The target was the transcriptional activator RfaH from Vibrio scophthalmi.

Target sequence: MDEIYSASSDCKRWFLVRCKSKQEQRASLNFSNQMITSYYPTIGVLKTSRGKTTLKQEALFPGYLFVHLDISSNYASKVNNTFGVYGFVNFAGKPQMVIA

Starting minibinder sequence: QLLLGFSEKSLEKAMREILDEVDEDEDVDEEEAVQKLMMLMLYYALYTSSPKEAERIFKELAKKASDKERKVLEKAVKRFRLVLAEFEKFLSQ

Predicted starting complex, target first:
């Protein structure tokens, strides 16, 4: 493998996507089924119920995910058509892309 | 192609609008404001590849902030650092 393949993969960027609160895991699964890499940050919370303590993962950012995609493809349409997803996060009134 | 629409000035404006909501009414959801501010920090840090620039902008805004606004900003910075650390672990696999 040479640097040419690495340069081609560098067309993907991370974007923020908004979903309904508490639907982050569902949106992430739906993205995965479309071969879209996504991530949403979680934190472990200790919950005690009926004398049993468990570690439950909760979203640090309820209602948001990061997606890793090449915007020059039709992935923007795929994101917008994903169930439970409202769309890309806009800053200053415009959709923004992150350039690494 | 260069993304010229997300500047330090536009970030500061978005943050100011959130902070103004915090000051207007005690019924404002402070946790929601913290989350929005932390989101802006994360997006800017990713955009510039510089978490330090995101923190610098928040620190400058905090210098001009009321005590109530400053508490919200400080909570946002703490959460930003946690989320960034988790994201960096995820990226390193």
């Amino acid at each position: 493998m040479d640097e040419i393949y690495s340069a081609s993969s560098d067309c993907k960027r991370w974007f923020l996507v908004r979903c309904k609160s508490k639907q982050e895991q569902r949106a992430s699964l739906n993205f995965s089924n479309q071969m879209i890499t996504s991530y949403y940050p979680t934190i472990g919370v200790l919950k005690t119920s009926r004398g049993k303590t468990t570690l439950k993962q909760e979203a640090l950012f309820p209602g948001y995910l990061f997606v890793h995609l090449d915007i020059s493809s039709n992935y923007a349409s795929k994101v917008n058509n994903t169930f439970g997803v409202y769309g890309f996060v806009n800053f200053a009134g415009k959709p923004q892309m992150v350039i690494a | 192609q260069l993304l010229l629409g997300f500047s330090e000035k536009s970030l500061e404006k978005a943050m100011r609008e959130i902070l103004d909501e915090v000051d207007e009414d005690e019924d404002v959801d402070e946790e929601e404001a913290v989350q929005k501010l932390m989101m802006l920090m994360l997006y800017y840090a990713l955009y510039t590849s510089s978490p330090k620039e995101a923190e610098r902008i928040f620190k400058e805004l905090a210098k001009k902030a009321s005590d109530k606004e400053r508490k919200v900003l400080e909570k946002a910075v703490k959460r930003f650092r946690l989320v960034l650390a988790e994201f960096e672990k995820f990226l390193s696999q």

None of these binders was made or assayed; all structures and binding effects were computed.

The Q35W, L42I, V83Y, F87A variant was predicted to be a weaker binder than the starting design, which remained the incumbent. Originally, the binder's Gln35 and Leu42 in helix 2 lay against target Phe61, with Leu42 also reaching Phe66. In helix 4, Val83 met target Pro41 and Leu60, and Phe87 met target Trp14 and Tyr39. The variant could not be placed reliably. Losing the Phe87 ring plausibly left a gap, but no substitution was isolated.

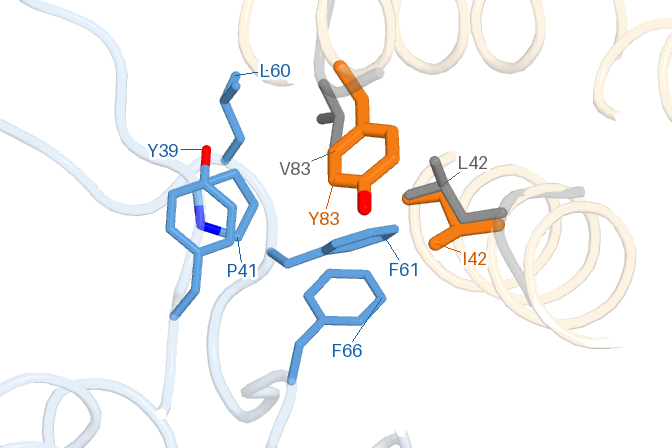
V83Y and L42I overlaid on the earlier pose near target Pro41, Leu60, Phe61 and Phe66, with old side chains gray, new ones orange and target residues blue. Here and below, any dashes link polar atoms that lie close in one sampled model; the text goes by what most predictions agree on, which may be fewer bonds.

The likely effect of L42I, L46Y, S49K and F87M, as modelled, was weaker binding. Binder Leu42 and Leu46 had shared target Phe66, whereas Ser49 had no regular partner. No dependable pose emerged. Reshaping both leucines while removing the ring at position 87 may have spoiled the fit to the target's aromatic surface.

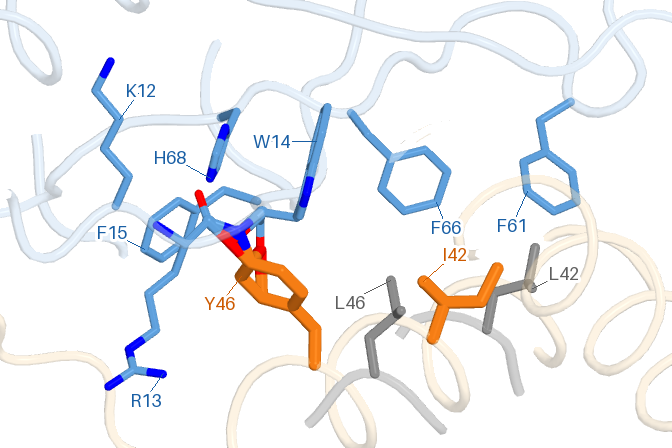
L46Y and L42I beside target Trp14, Phe15, Phe61 and Phe66.

Carrying M38I, L42Y, F87L and L91T, the binder was expected to attach less firmly. Its Met38 and Leu42 had rested on target Phe61, and its Phe87 and Leu91 on target Trp14. The new arrangement was uncertain. Most of the replacements were still largely hydrophobic, which suggested that shape mattered as well.

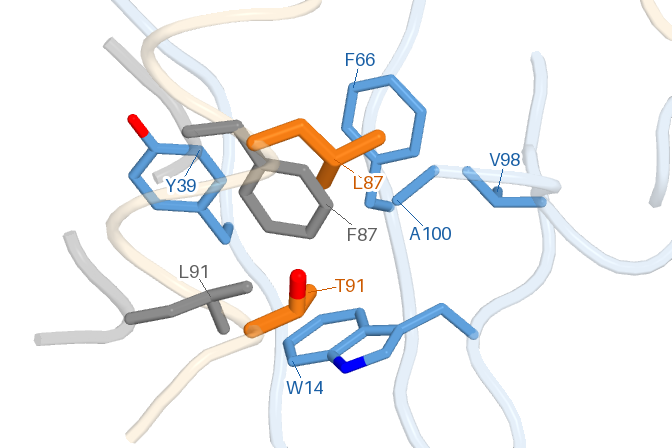
F87L and L91T near target Trp14, Tyr39 and Phe66.

The binder was changed by M39L, Y47F, R79M and L82M. What followed was a predicted enhancement of binding, and this variant became the incumbent. In a shifted pose, binder Leu39 kept methionine's contacts with target Leu16, Phe61 and Tyr64 and added Phe66. Binder Phe47, unlike the tyrosine before it, lay against target Arg13 and Phe15 and formed a backbone hydrogen bond to Arg13. Neither new methionine engaged the target consistently, and binder Val83 lost target Leu60. The contacts pointed to positions 39 and 47, although their contributions could not be separated.

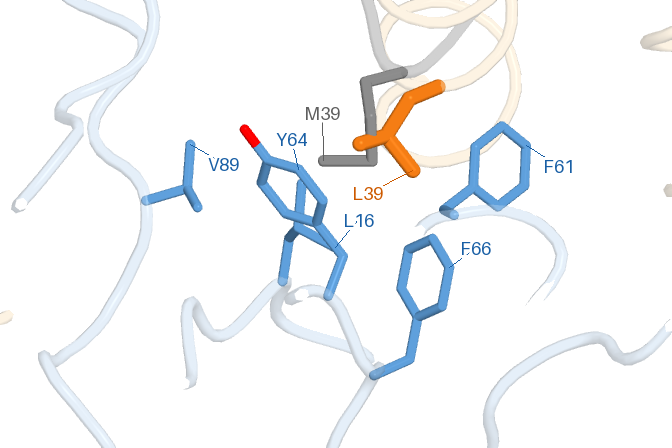
M39L among target Leu16, Phe61, Tyr64 and Phe66.

What the F6M, L46I variant did to computed binding, relative to the incumbent, was reduce it sharply. Binder Phe6, in the N-terminal loop, had leaned on target Phe91, and Leu46 had bridged target Trp14 and Phe66. The variant gave no trustworthy pose. Isoleucine branches closer to the backbone than leucine and may have bridged those rings poorly, though the lost Phe6 ring was another candidate.

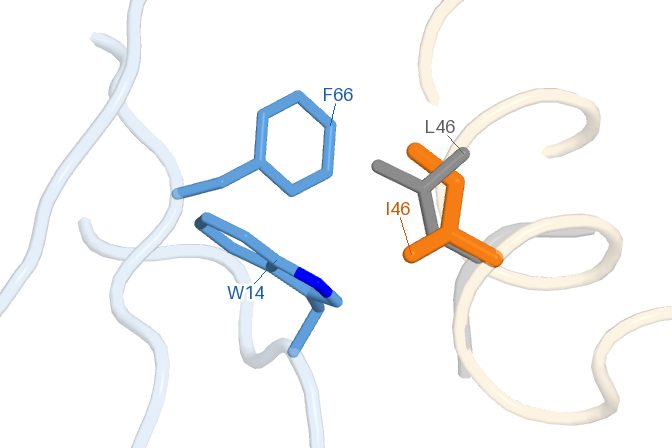
L46I overlaid on the earlier pose, with target Trp14 and Phe66.

The L2V, L4M variant was predicted to be a much weaker binder than the incumbent. In the binder's loop, Leu2 had contacted target Ile71, while Leu4 only grazed target Phe15 and Asn90. The variant's placement was unresolved, and these modest contacts did not explain so large a loss.

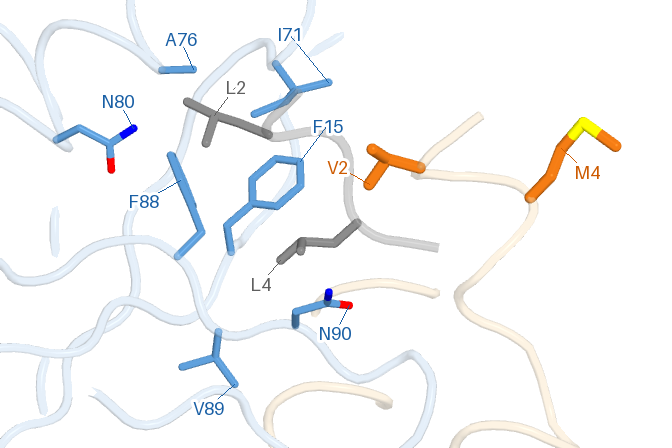
L2V and L4M overlaid on the earlier pose, near target Phe15, Ile71 and Asn90.

The expected effect of L2F and Q35R was stronger binding, and both were carried forward. Binder Arg35 preserved glutamine's hydrogen bond to the backbone of target Leu60 and also lay against Phe61. Arginine can do both, having a long aliphatic stem and a hydrogen-donating tip. Binder Phe2 gave up leucine's contact with target Ile71 and merely brushed Phe91. Arg35 thus offered the readier explanation, though it was not tried alone.

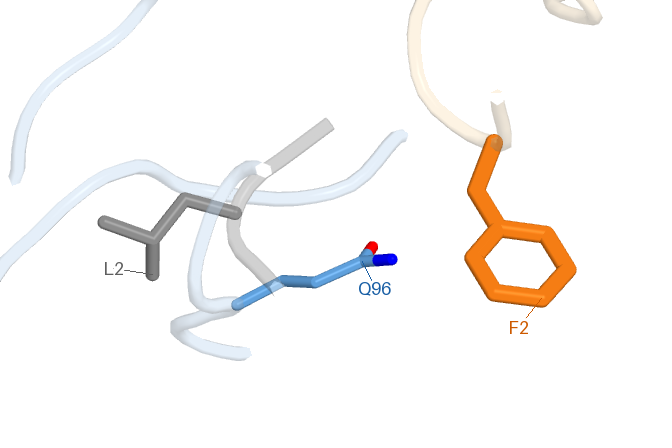
L2F near target Gln96, with the old binder overlaid on the new pose.

Carrying L46I and T48L, the binder was predicted to attach far less firmly. Its Leu46 had spanned target Trp14 and Phe66, while Thr48 had no lasting contact. For a second time, a variant containing Ile46 lacked a credible pose. This strengthened the case for leucine there without excluding an indirect effect of T48L.

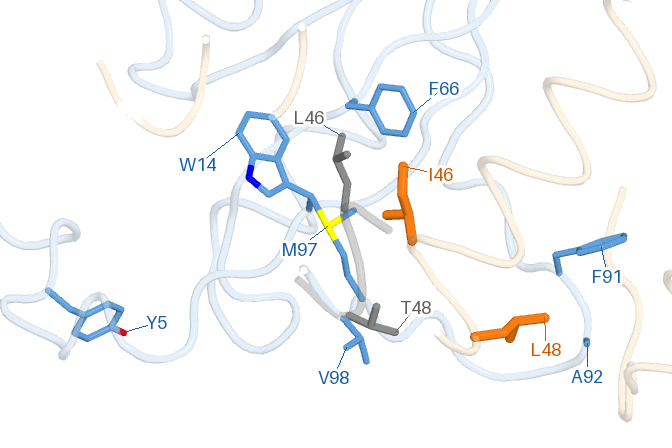
L46I and T48L with target Trp14, Phe66, Phe91 and Met97.

The binder was changed by F6M and T48I. What followed in the calculation was severe impairment of binding. The substitutions removed the aromatic pairing of binder Phe6 with target Phe91 and put a hydrophobic side chain at position 48, which had not engaged the target. With no reliable pose, either could have been responsible.

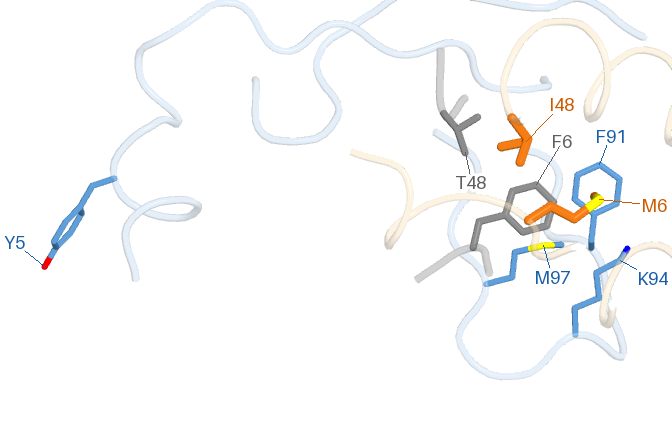
F6M and T48I with target Tyr5, Phe91, Lys94 and Met97.

What the G5H, Y43F variant did to predicted binding was reduce it greatly. Binder Tyr43 had nestled among target Phe15, Leu16, Phe66 and Phe91 and hydrogen-bonded to the backbone of Val89. Phenylalanine lacks the hydroxyl for that bond, and in a different pose it kept target Leu16 and Phe66 but otherwise faced Pro41, Phe61, Tyr64 and Leu65. The hydroxyl may have helped to orient the binder. However, His5 also lost glycine's light touch on target Phe91 and could have constrained the loop.

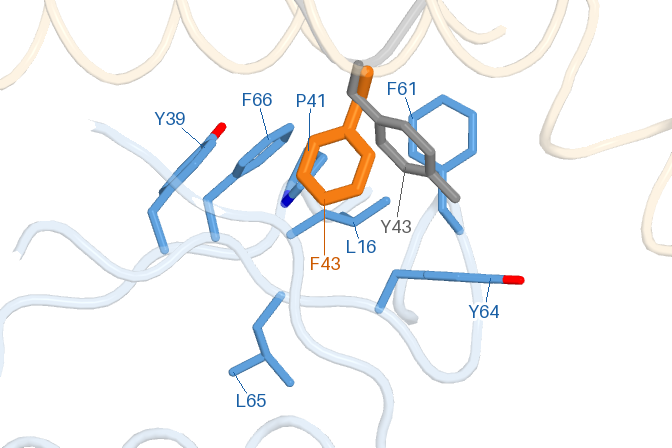
Y43F among target Leu16, Phe61, Tyr64 and Phe66, with the old binder overlaid on the new pose.

The F6M, F47Y variant was about equal to the incumbent in modelled binding and was not retained. Binder Met6 still met target Phe91, and Tyr47 kept target Arg13 and Phe15, with a backbone hydrogen bond to Arg13. The pose shifted, and binder Tyr43 lost its bond to target Val89, so that bond appeared dispensable here. Tolerance of Met6 also cast more suspicion on its earlier companions, L46I and T48I.

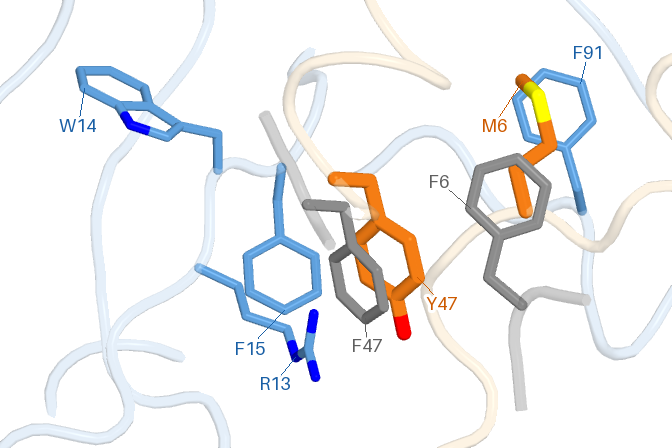
F47Y and F6M with target Arg13, Phe15 and Phe91.

The computed effect of L73A and L91V was stronger binding, making this variant the incumbent. Both shortened side chains in binder helix 4. Position 73 had no steady partner on the target before or after, and Val91 only skimmed target Trp14, against which leucine had packed. The contacts did not account for the gain.

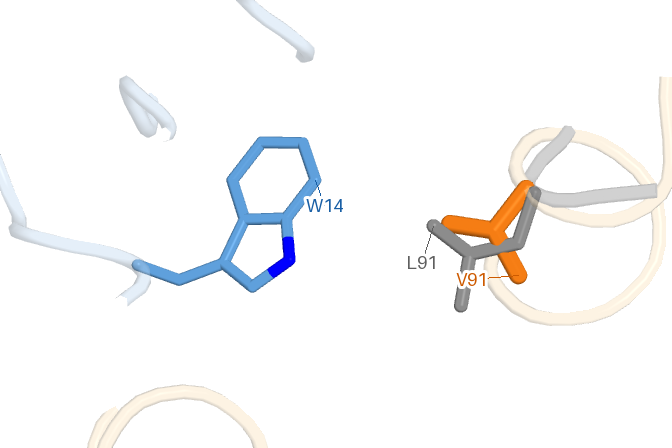
L91V beside target Trp14.

Carrying Q1V and L39Y, the binder was expected to attach much less firmly. Its Tyr39 still reached target Leu16, Phe61 and Phe66, but lost Tyr64 as the pose shifted. Binder Val1 lost only a marginal contact with target Ile99. The likelier cause was that tyrosine was too bulky or polar for the site leucine had filled.

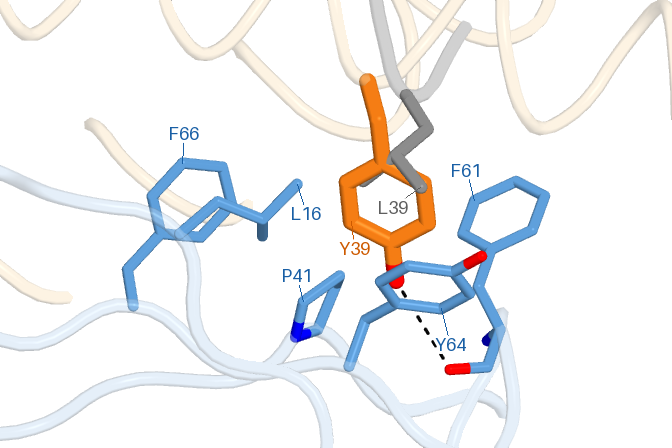
L39Y among target Leu16, Phe61, Tyr64 and Phe66.

The binder was changed by F6Y and F90N. What followed was a predicted impairment of binding. Binder Tyr6 stayed on target Phe91, and Asn90 stayed on target Tyr39, adding a hydrogen bond. Binder Leu42, Phe87 and Val91 even gained packing with target Phe61, Phe66 and Trp14, respectively. These additions left the loss unexplained, although the cost of stripping water from new polar groups may have outweighed them.

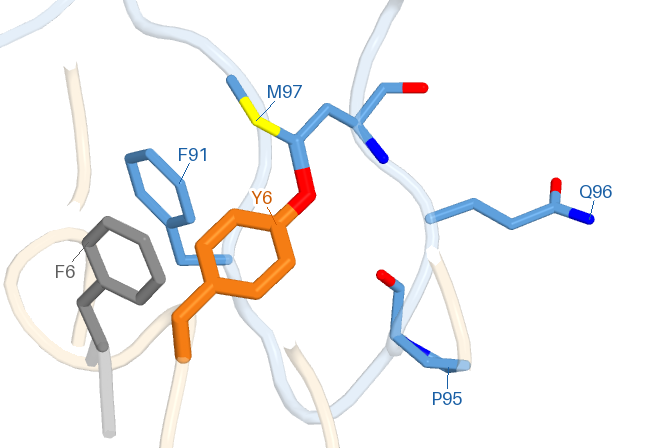
F6Y near target Phe91, Pro95, Gln96 and Met97.

What the F6L, R35S, L46V, V91T variant did to modelled binding was reduce it steeply. Smaller side chains replaced binder Phe6 at target Phe91, Arg35 at target Phe61, and Leu46 at target Trp14 and Phe66, while position 91 became more polar. No convincing pose was found, as with every earlier replacement of Leu46, but the damage could have come from several sites.

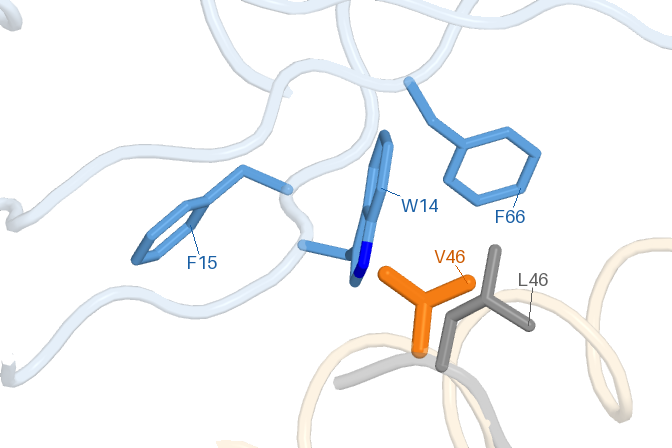
L46V overlaid on the earlier pose, with target Trp14, Phe15 and Phe66.

The F6Y, L39M variant was predicted to be a far weaker binder than the incumbent. Restoring methionine at binder position 39 removed the contact with target Phe66 that leucine had brought. Binder Tyr6 left target Phe91 and scarcely reached Lys94, and renewed packing of Val91 on target Trp14 did not compensate. This fitted a preference for leucine's compact, branched shape at 39, although F6Y may have shared the blame.

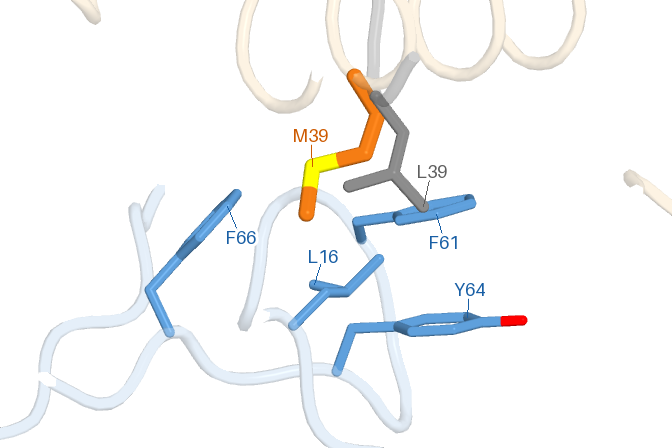
L39M among target Leu16, Phe61, Tyr64 and Phe66.

The expected effect of G5W, A14F, F87M and F90W was much weaker binding. In a shifted pose, binder Trp5 reached target Val98, and Phe14 in helix 1 met target Phe91 where alanine had met Ala92. Binder Met87 and Trp90 kept their predecessors' partners and added target Ile4 and Thr37, respectively. Further contacts formed with target Ile4 and Tyr5. The broader footprint did not explain the loss, though the bulky rings may have displaced the binder from a better fit.

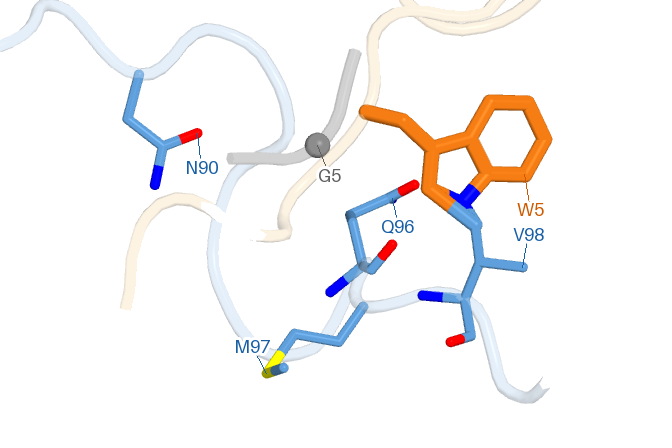
G5W near target Asn90, Gln96, Met97 and Val98.

Carrying F2I, F6G, L40Q and V83I, the binder was predicted to attach far less firmly. In the incumbent, Phe2 had settled against target Gln96 and Ile99, whereas Ile2 only grazed target Tyr64. Binder Gly6 and Gln40 both lost target Phe91, and as the pose moved, Leu39 lost target Phe66. Binder Ile83 kept target Pro41 and added Leu60, apparently too little to offset the hydrophobic packing surrendered elsewhere.

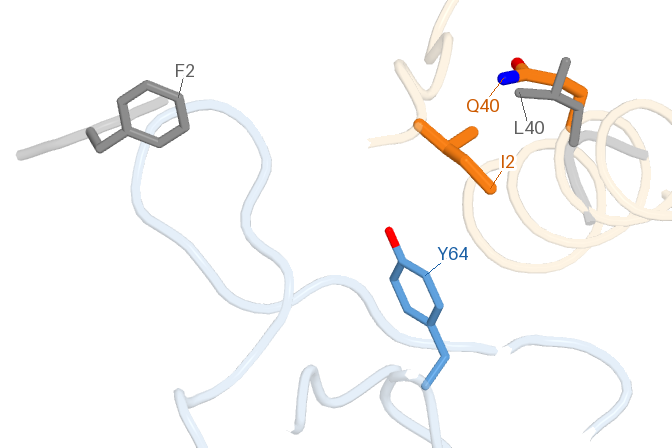
F2I and L40Q with target Tyr64, the old binder overlaid on the new pose.

The best design was therefore the incumbent that combined L2F, Q35R, M39L, Y47F, L73A, R79M, L82M and L91V. It had a confidently modelled interface and was predicted to bind far more strongly than the starting design.

Final sequence: QFLLGFSEKSLEKAMREILDEVDEDEDVDEEEAVRKLMLLMLYYALFTSSPKEAERIFKELAKKASDKERKVAEKAVKMFRMVLAEFEKFVSQ

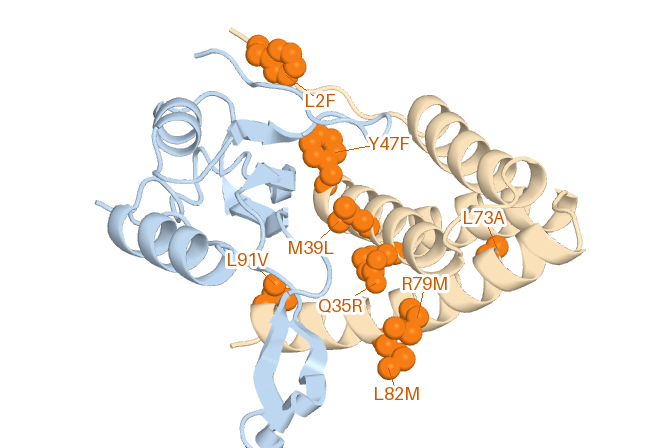
The final complex, with the target pale blue, the binder pale orange and side chains that differ from the start as orange spheres.

The predictions favored closely fitted hydrophobic side chains over the aromatic residues of the target's strands and loops. Binder helix 2 carried the core: leucine at 39 for target Leu16, Phe61, Tyr64 and Phe66, leucines at 42 and 46 for Phe66, with the latter also on Trp14, and tyrosine at 43 for both packing and a bond to the target's Val89 backbone. On either side, binder Arg35 and Met38 laid long side chains on target Phe61, and an aromatic residue at 47 covered target Arg13 and Phe15. Helix 4 supplied Val83 for target Pro41 and phenylalanines at 87 and 90 for the target's Trp14 and Tyr39 patch. Nonpolar residues at binder positions 6 and 40 flanked target Phe91, while Phe2 reached target Gln96 and Ile99.

The predictions disfavored variants that replaced binder Leu42, Leu46 or Phe87, put methionine or tyrosine at 39, enlarged Gly5, made position 48 more hydrophobic, or introduced polar groups at 6, 40 or 90. Because substitutions always came in groups, each preference remained an inference. Overall, the calculations favored preserving the fit of the core over adding contacts at its edges.